# Exploring a minibinder against staphylobilin-producing heme oxygenase

The target is a bacterial heme oxygenase (staphylobilin-producing).

Target sequence: MVTIGMNYKVIPGKEETFEKAFNNVLNAMTEIEGHTESFLFKDVNSPTSYLITSKWTSEDAFKEFIASDRFKKVADWGKENILAGRPQHTVYT

Starting minibinder sequence: SLEELYLGLQIVYMVATSKKGTAEKALEFLGNAIKEFPGYKRNYERLKRDFLRRKSRFSSEKEKKKLFVRLLEEFIRIVKEEIRRERQ

Computed backbone of the complex, before any changes:
Amino acid sequence: MVTIGMNYKVIPGKEETFEKAFNNVLNAMTEIEGHTESFLFKDVNSPTSYLITSKWTSEDAFKEFIASDRFKKVADWGKENILAGRPQHTVYT
Amino acid sequence: SLEELYLGLQIVYMVATSKKGTAEKALEFLGNAIKEFPGYKRNYERLKRDFLRRKSRFSSEKEKKKLFVRLLEEFIRIVKEEIRRERQ
Repeated sequence: MVTIGMNYKVIPGKEETFEKAFNNVLNAMTEIEGHTESFLFKDVNSPTSYLITSKWTSEDAFKEFIASDRFKKVADWGKENILAGRPQHTVYT
Repeated sequence: SLEELYLGLQIVYMVATSKKGTAEKALEFLGNAIKEFPGYKRNYERLKRDFLRRKSRFSSEKEKKKLFVRLLEEFIRIVKEEIRRERQ
């Protein structure tokens, strides 16, 4: 069981769009093998900065998911429409 | 916006191509996504009708998911083209 933290910066004015997108993706994540839960955190001092934490059964399950075309298309949508920069991720063990 | 609809369709694709997902579950996600985009309700109803009519030809979940994905990809193509046209 591993936890992945992913940091996002959102284009000012796109905060609601990002939060809604997270909830829609989260609803579908119950169908993704290895994913157990995710949470979205907003930085109270920097309201365009977010952290998503995701709990996975293994790091390999997470790596398989982020390498998939399914994730790449969602990630590309985010890069094109709502993100101000590249997201960064950290594995917590 | 059309970009938000596109994301909704990609999320449906994610369900339809997952090991745990079913075509019927993916159709449910699609119906929910379309509620916020009434201009595409006709595209959804056509996809639903075609899927329900054709799925009886298949007994396996894998084959039903392949049918659903084919129909969904046509819908995605339509939305993607409209986004491209709007960017001109």

All structures and binding effects here are computed predictions, not experimental measurements.

## Mutant 1: Q10G

What happens when Gln10, in the binder's first helix, loses its side chain?

Result: Predicted affinity is lower, and the parent sequence stays. Gln10 rests against target Lys73, whereas glycine only grazes target Val74. Binder Arg87 gains a hydrogen bond to target Asn81, but the lost packing and glycine's tendency to loosen helices probably matter more.

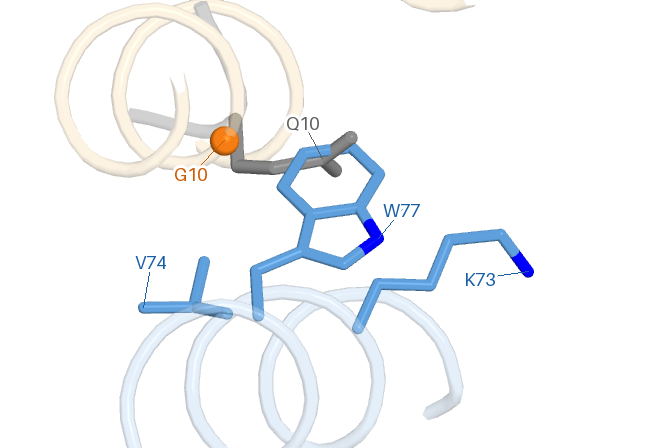
Q10G, with the old side chain in gray, the new residue in orange, and target Lys73, Val74 and Trp77 in blue. These views use one predicted model apiece and draw its polar contacts as dashes; the description keeps to bonds found in a majority of the models.

## Mutant 2: V15I

How does the design respond when binder Val15, in helix 1, grows by one carbon?

Result: The mutant comes out behind in the prediction, so valine remains. Both side chains lie against target Ala28 and Glu31. Elsewhere, binder Tyr6 settles against target Trp77, and binder Lys19 forms a salt bridge with target Glu64. These contacts do not explain the decline.

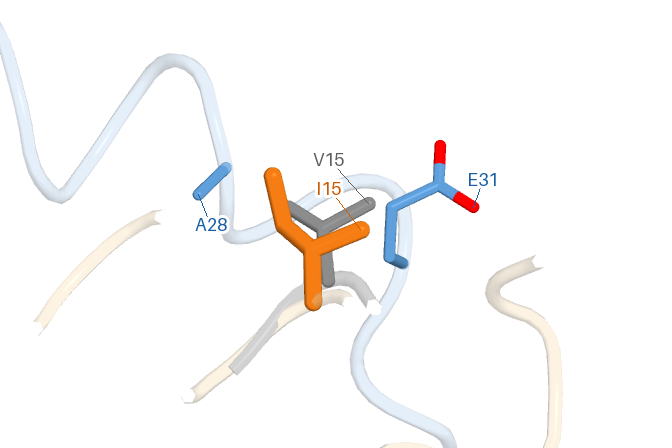
V15I beside target Ala28 and Glu31.

## Mutant 3: E86R

Does reversing the charge of binder Glu86, in helix 4, make a difference?

Result: Predicted affinity is about the same, and the mutation is not kept. Neither glutamate nor arginine makes lasting contact with the target, so the charge probably has no close partner there to attract or repel.

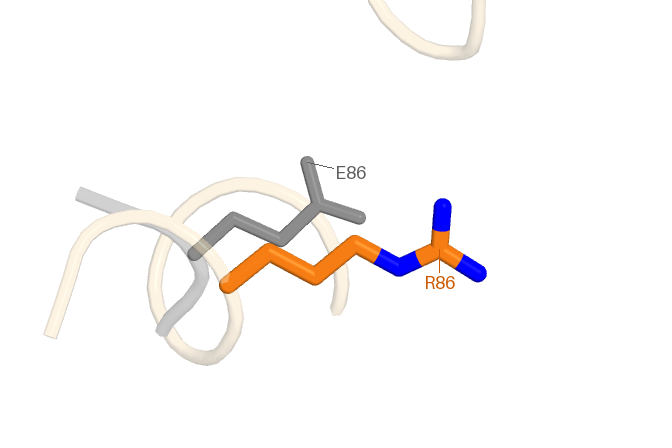
E86R, with no target residue close enough to draw.

## Mutant 4: Y6V

What follows when binder Tyr6, in helix 1, trades its aromatic ring for a small branched side chain?

Result: Predicted affinity is higher, and Y6V joins the parent sequence. Tyrosine only brushes target Trp77, while valine packs against it, suggesting that a less bulky residue fits more easily beside the tryptophan ring. Binder Tyr13 also gains a hydrogen bond to target Asp69, which may contribute.

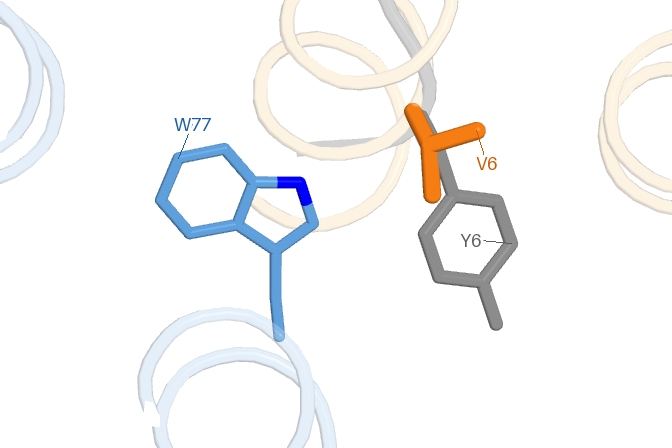
Y6V next to target Trp77.

## Mutant 5: A16G

What is the effect of removing the methyl group from binder Ala16, in helix 1?

Result: The mutant is roughly level with the parent sequence in the prediction, and alanine stays. Neither residue holds a contact with the target. Glycine appears to be tolerated here, unlike at position 10, where it replaces an interface side chain.

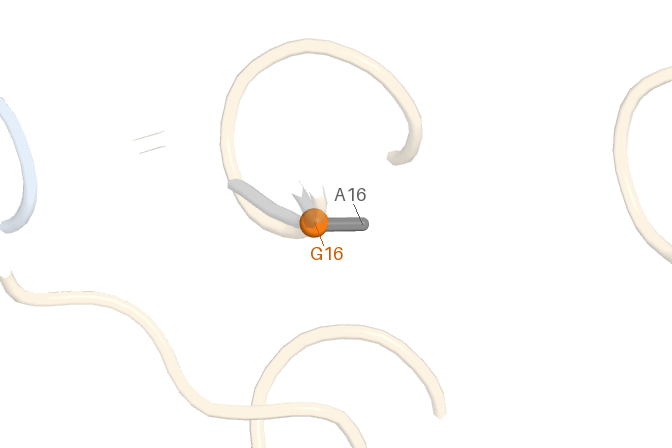
A16G, with no target residue within drawing range.

## Mutant 6: K20Q

How does neutral glutamine fare in place of binder Lys20, in the loop after helix 1?

Result: It falls behind in the prediction and is set aside. Lysine hydrogen-bonds to the backbone of target Thr30 and leans on target Glu31. Glutamine still touches Glu31, but also meets target Glu33 and bonds to that backbone instead. Losing a positive charge beside these acidic residues may be the cost, as may the shifted hydrogen bond.

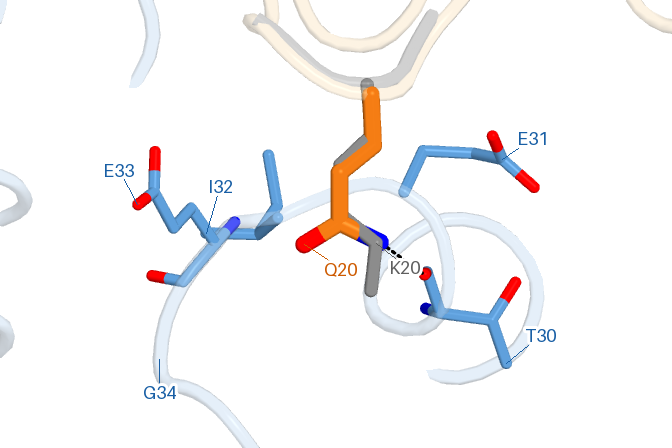
K20Q with the target stretch from Thr30 to Gly34.

## Mutant 7: F29W

What does a larger aromatic side chain do at binder Phe29, in helix 2?

Result: Predicted affinity is lower with tryptophan, so phenylalanine is retained. Either residue covers target Asn27 and Ala28. In the mutant, binder Thr17 also gains packing and a backbone hydrogen bond with target Arg70. The larger ring finds no new partner, but the contacts give no clear reason for the drop.

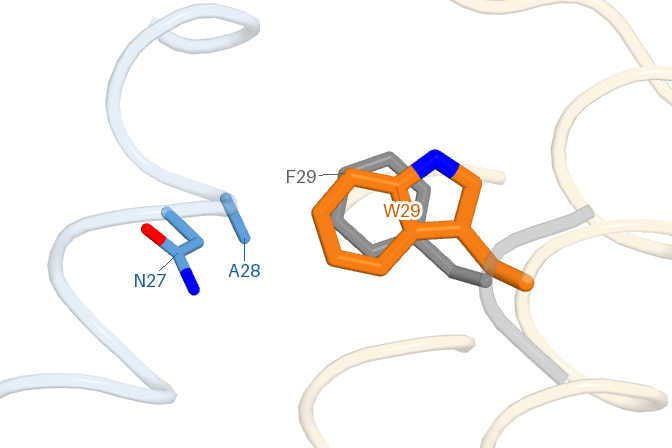
F29W alongside target Asn27 and Ala28.

## Mutant 8: V6E

What if binder position 6, now valine, becomes a negatively charged glutamate?

Result: This mutant comes out ahead in the prediction and becomes the parent sequence. Glutamate lies against target Trp77 as valine does, with no new salt bridge, so the contacts alone do not explain the gain. Possibly its methylene groups cover the ring while its charged tip stays in water. Glutamate also generally suits a helix better than valine.

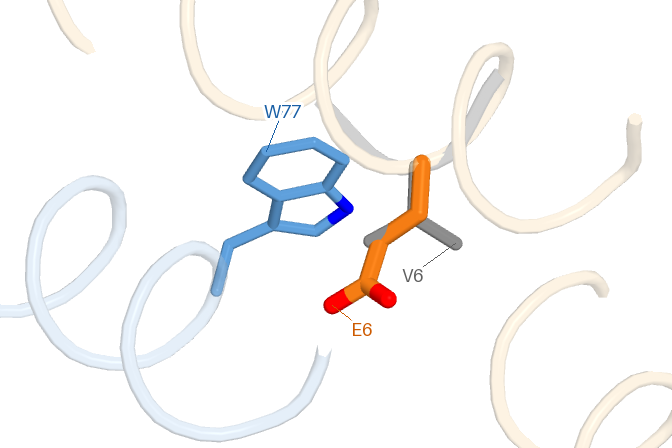
V6E beside target Trp77.

## Mutant 9: R46K

Does it matter which positive residue occupies binder position 46, in helix 3?

Result: Lysine leaves predicted affinity essentially unchanged, and the parent sequence keeps arginine. Neither side chain consistently reaches the target and the charge is preserved, so the interface probably feels little of the swap.

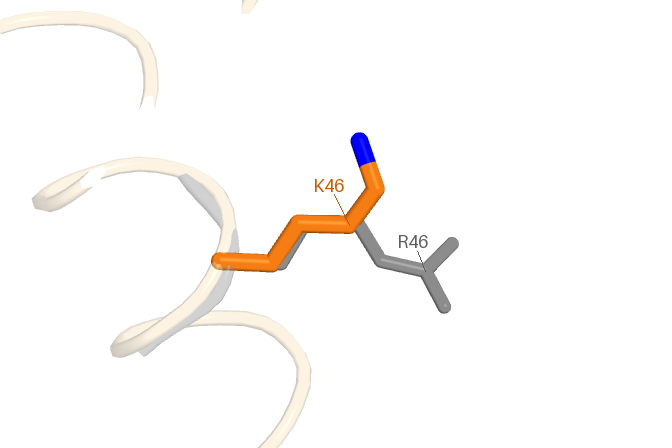
R46K, with no target residue near enough to show.

## Mutant 10: S18D

How does the binder's loop respond when Ser18 becomes aspartate?

Result: Predicted affinity is lower, and serine stays. Serine hydrogen-bonds to the backbone of target Glu31. Aspartate bonds to the backbone of target Glu33 instead, touches target Ile32 and Arg70, and forms a salt bridge with that arginine. However, its negative charge sits close to that of Glu33.

Binder Phe29 also gains contact with target Glu31, while binder Val15 loses target Ala28. Charge repulsion and loss of the original hydrogen bond plausibly outweigh the new salt bridge.

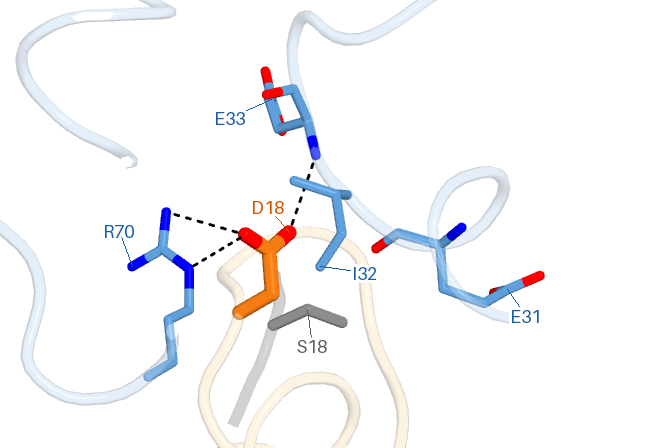
S18D among target Glu31, Ile32, Glu33 and Arg70.

## Mutant 11: L7F

What comes of replacing binder Leu7, in helix 1, with aromatic phenylalanine?

Result: The mutant lands far behind in the prediction and is dropped. Leucine sits against target Ala21 and Trp77. Phenylalanine keeps both and reaches target Val25 and Val74, but binder Glu6 loses its contact with Trp77. The rigid ring may crowd this site, touching more residues while fitting less well.

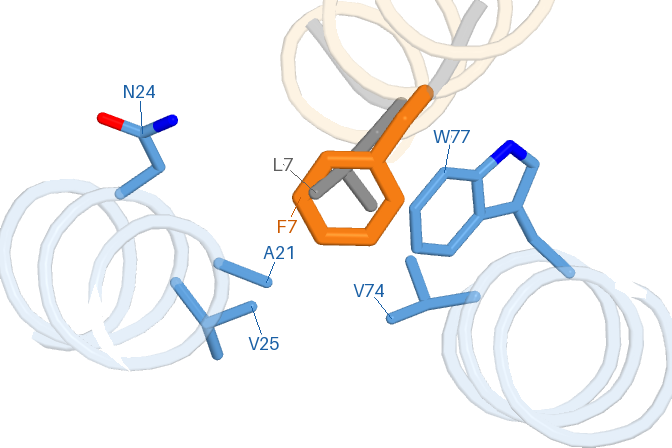
L7F amid target Ala21, Asn24, Val25, Val74 and Trp77.

## Mutant 12: Q10L

How does hydrophobic leucine compare with polar glutamine at binder position 10?

Result: Leucine gives higher predicted affinity, so Q10L is carried forward alongside Glu6. It preserves the contact with target Lys73 and adds target Trp77. A nonpolar side chain likely suits both the hydrocarbon stem of the lysine and the tryptophan ring. Together with Q10G, this suggests that position 10 benefits from covering that surface.

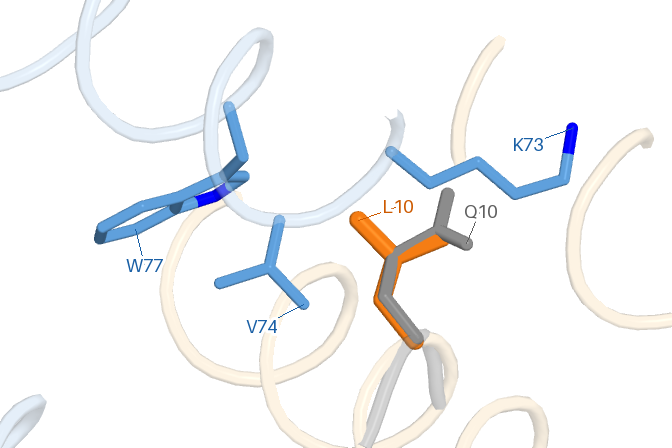
Q10L with target Lys73, Val74 and Trp77.

## Mutant 13: S18M

What happens when a long, nonpolar methionine takes the place of Ser18 in the binder's loop?

Result: Predicted affinity is much lower, and the parent sequence stands. Methionine rests on target Glu31 and Ile32 but gives up serine's hydrogen bond to the Glu31 backbone. Its neighbors lose contacts too: binder Met14 with target Ile32, binder Val15 with target Glu31, and binder Lys20 its hydrogen bond to target Thr30. As with aspartate, a larger residue seems to disturb how the loop sits.

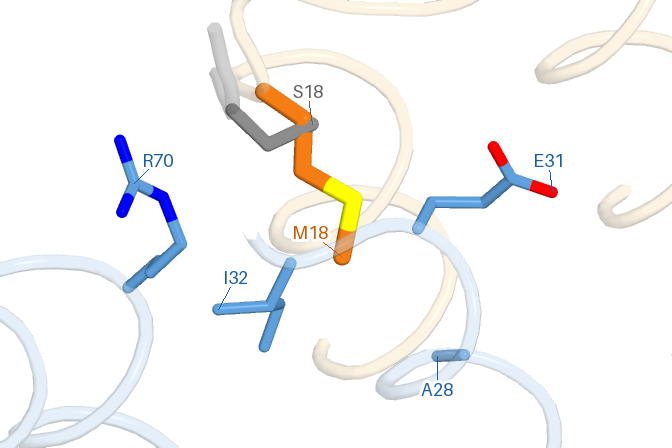
S18M near target Ala28, Glu31, Ile32 and Arg70.

## Mutant 14: L7K

What does a positively charged lysine do in place of binder Leu7?

Result: It puts the mutant far behind in the prediction, so leucine remains. Lysine still meets target Ala21 and Trp77, although binder Met14 loses contact with target Ile32. The likely penalty is drawing a charged group out of water into a largely nonpolar site, with no salt bridge to compensate.

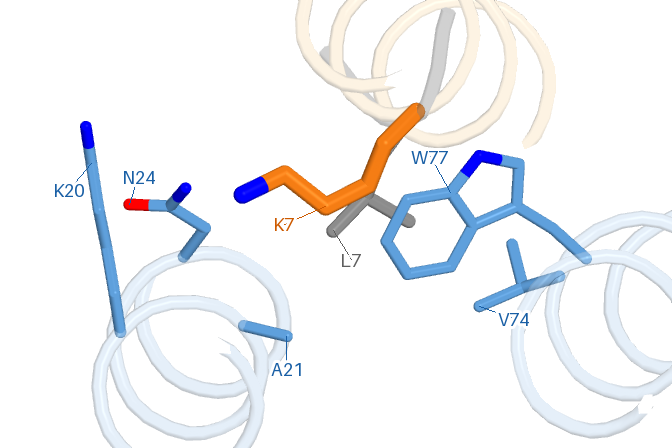
L7K with target Lys20, Ala21, Asn24, Val74 and Trp77.

## Mutant 15: L7F

How does phenylalanine fare at binder position 7 now that the parent sequence carries Leu10?

Result: Predicted affinity is lower, though the drop is less severe than before, and the mutation is again discarded. The ring adds target Val25 and Val74 to leucine's partners, Ala21 and Trp77. This time the contact lost is the salt bridge between binder Glu36 and target Lys20. In both backgrounds, accommodating the ring appears to cost an interaction elsewhere.

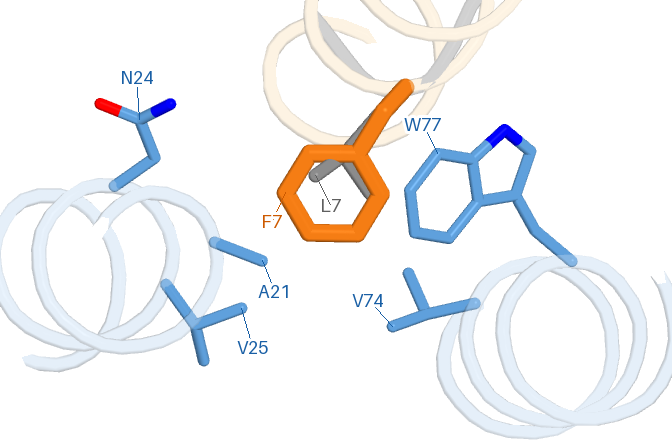
L7F surrounded by target Ala21, Asn24, Val25, Val74 and Trp77.

## Mutant 16: G21A

Does adding a methyl group at Gly21, in the binder's loop, change anything?

Result: The two designs come out about even in the prediction, and glycine is kept. Alanine rests against target Glu31, which glycine only skims. Binder Phe29 also reaches Glu31, while binder Met14 loses target Ile32, so the gains and the loss may cancel.

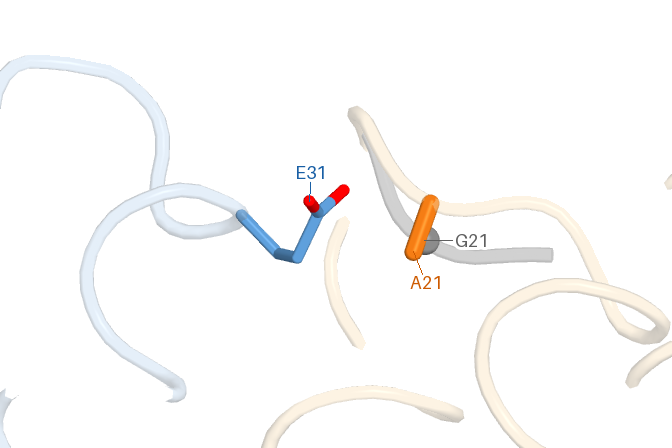
G21A next to target Glu31.

## Mutant 17: L7N

What if binder Leu7 becomes asparagine, which has a similar shape but is polar?

Result: Predicted affinity is far lower, leaving the parent sequence as it is. Asparagine keeps the contact with target Trp77 but loses target Ala21, and the salt bridge from binder Glu36 to target Lys20 disappears. Taken with phenylalanine and lysine, this suggests that the site needs both leucine's size and its nonpolar character.

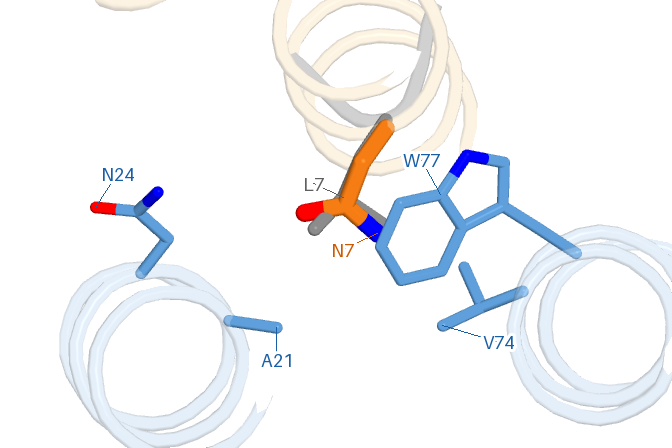
L7N beside target Ala21, Asn24, Val74 and Trp77.

## Mutant 18: E3M

What is the effect of exchanging binder Glu3, near the start of helix 1, for uncharged methionine?

Result: Predicted affinity hardly moves, so glutamate stays. Both residues make a backbone hydrogen bond to target Trp77 and lie against target Asn81. A bond made through the backbone needs no particular side chain, which may explain the tolerance.

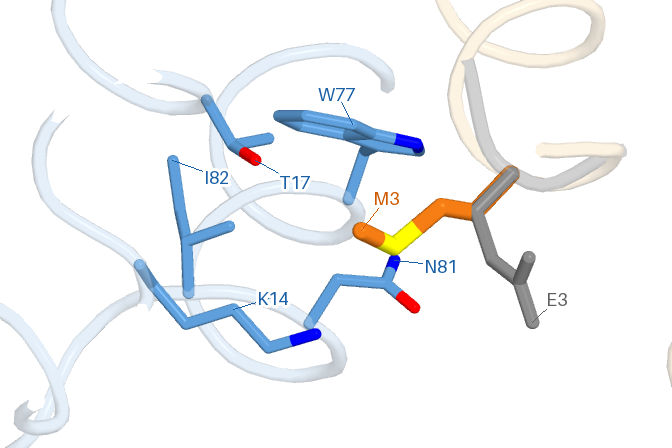
E3M with target Lys14, Thr17, Trp77, Asn81 and Ile82.

## The final design

The best design is mutant 12, which comes out far ahead of the starting sequence in the prediction. It carries Glu6, reached through Y6V and then V6E, and Leu10, from Q10L. Its interface is modelled with confidence.

Final sequence: SLEELELGLLIVYMVATSKKGTAEKALEFLGNAIKEFPGYKRNYERLKRDFLRRKSRFSSEKEKKKLFVRLLEEFIRIVKEEIRRERQ

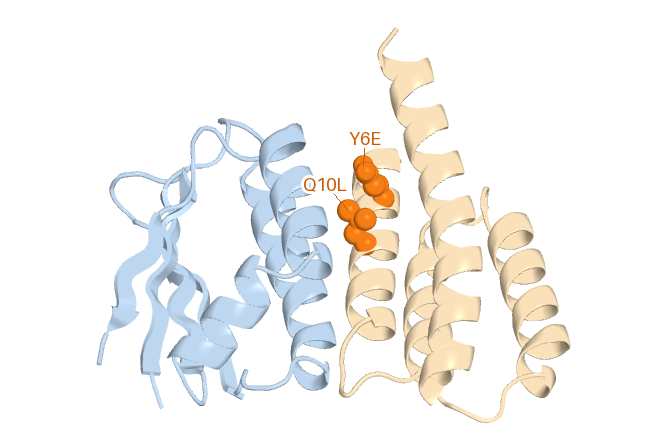
The whole final complex, with the target in pale blue, the binder in pale orange, and the side chains that differ from the start as orange spheres.

## What this target wants from a binder

The predictions favor a helix that fits closely around target Trp77. On the binder, that means leucine at position 7 against target Ala21 and Trp77, and leucine at position 10 spanning target Lys73 and Trp77. At position 6, glutamate is preferred to valine, and valine to tyrosine.

Farther along, the predictions favor binder Val15 over isoleucine and Phe29 over tryptophan, both beside target Ala28. In the binder's loop, they favor a small Ser18 and a positive Lys20, hydrogen-bonded to the backbones of target Glu31 and Thr30, respectively. Binder Ile11, Tyr13 and Met14 add packing, Lys19 and Glu36 form salt bridges, and Arg87 supplies a hydrogen bond, although no mutant tests these positions.

The changes to avoid, according to the predictions, are an aromatic, charged or polar residue at binder position 7, glycine at 10, a larger residue at 18 and glutamine at 20. The mutations tried at positions 3, 16, 21, 46 and 86 make little difference. Across this interface, predicted affinity seems to depend more on matching each site's size and polarity than on adding contacts.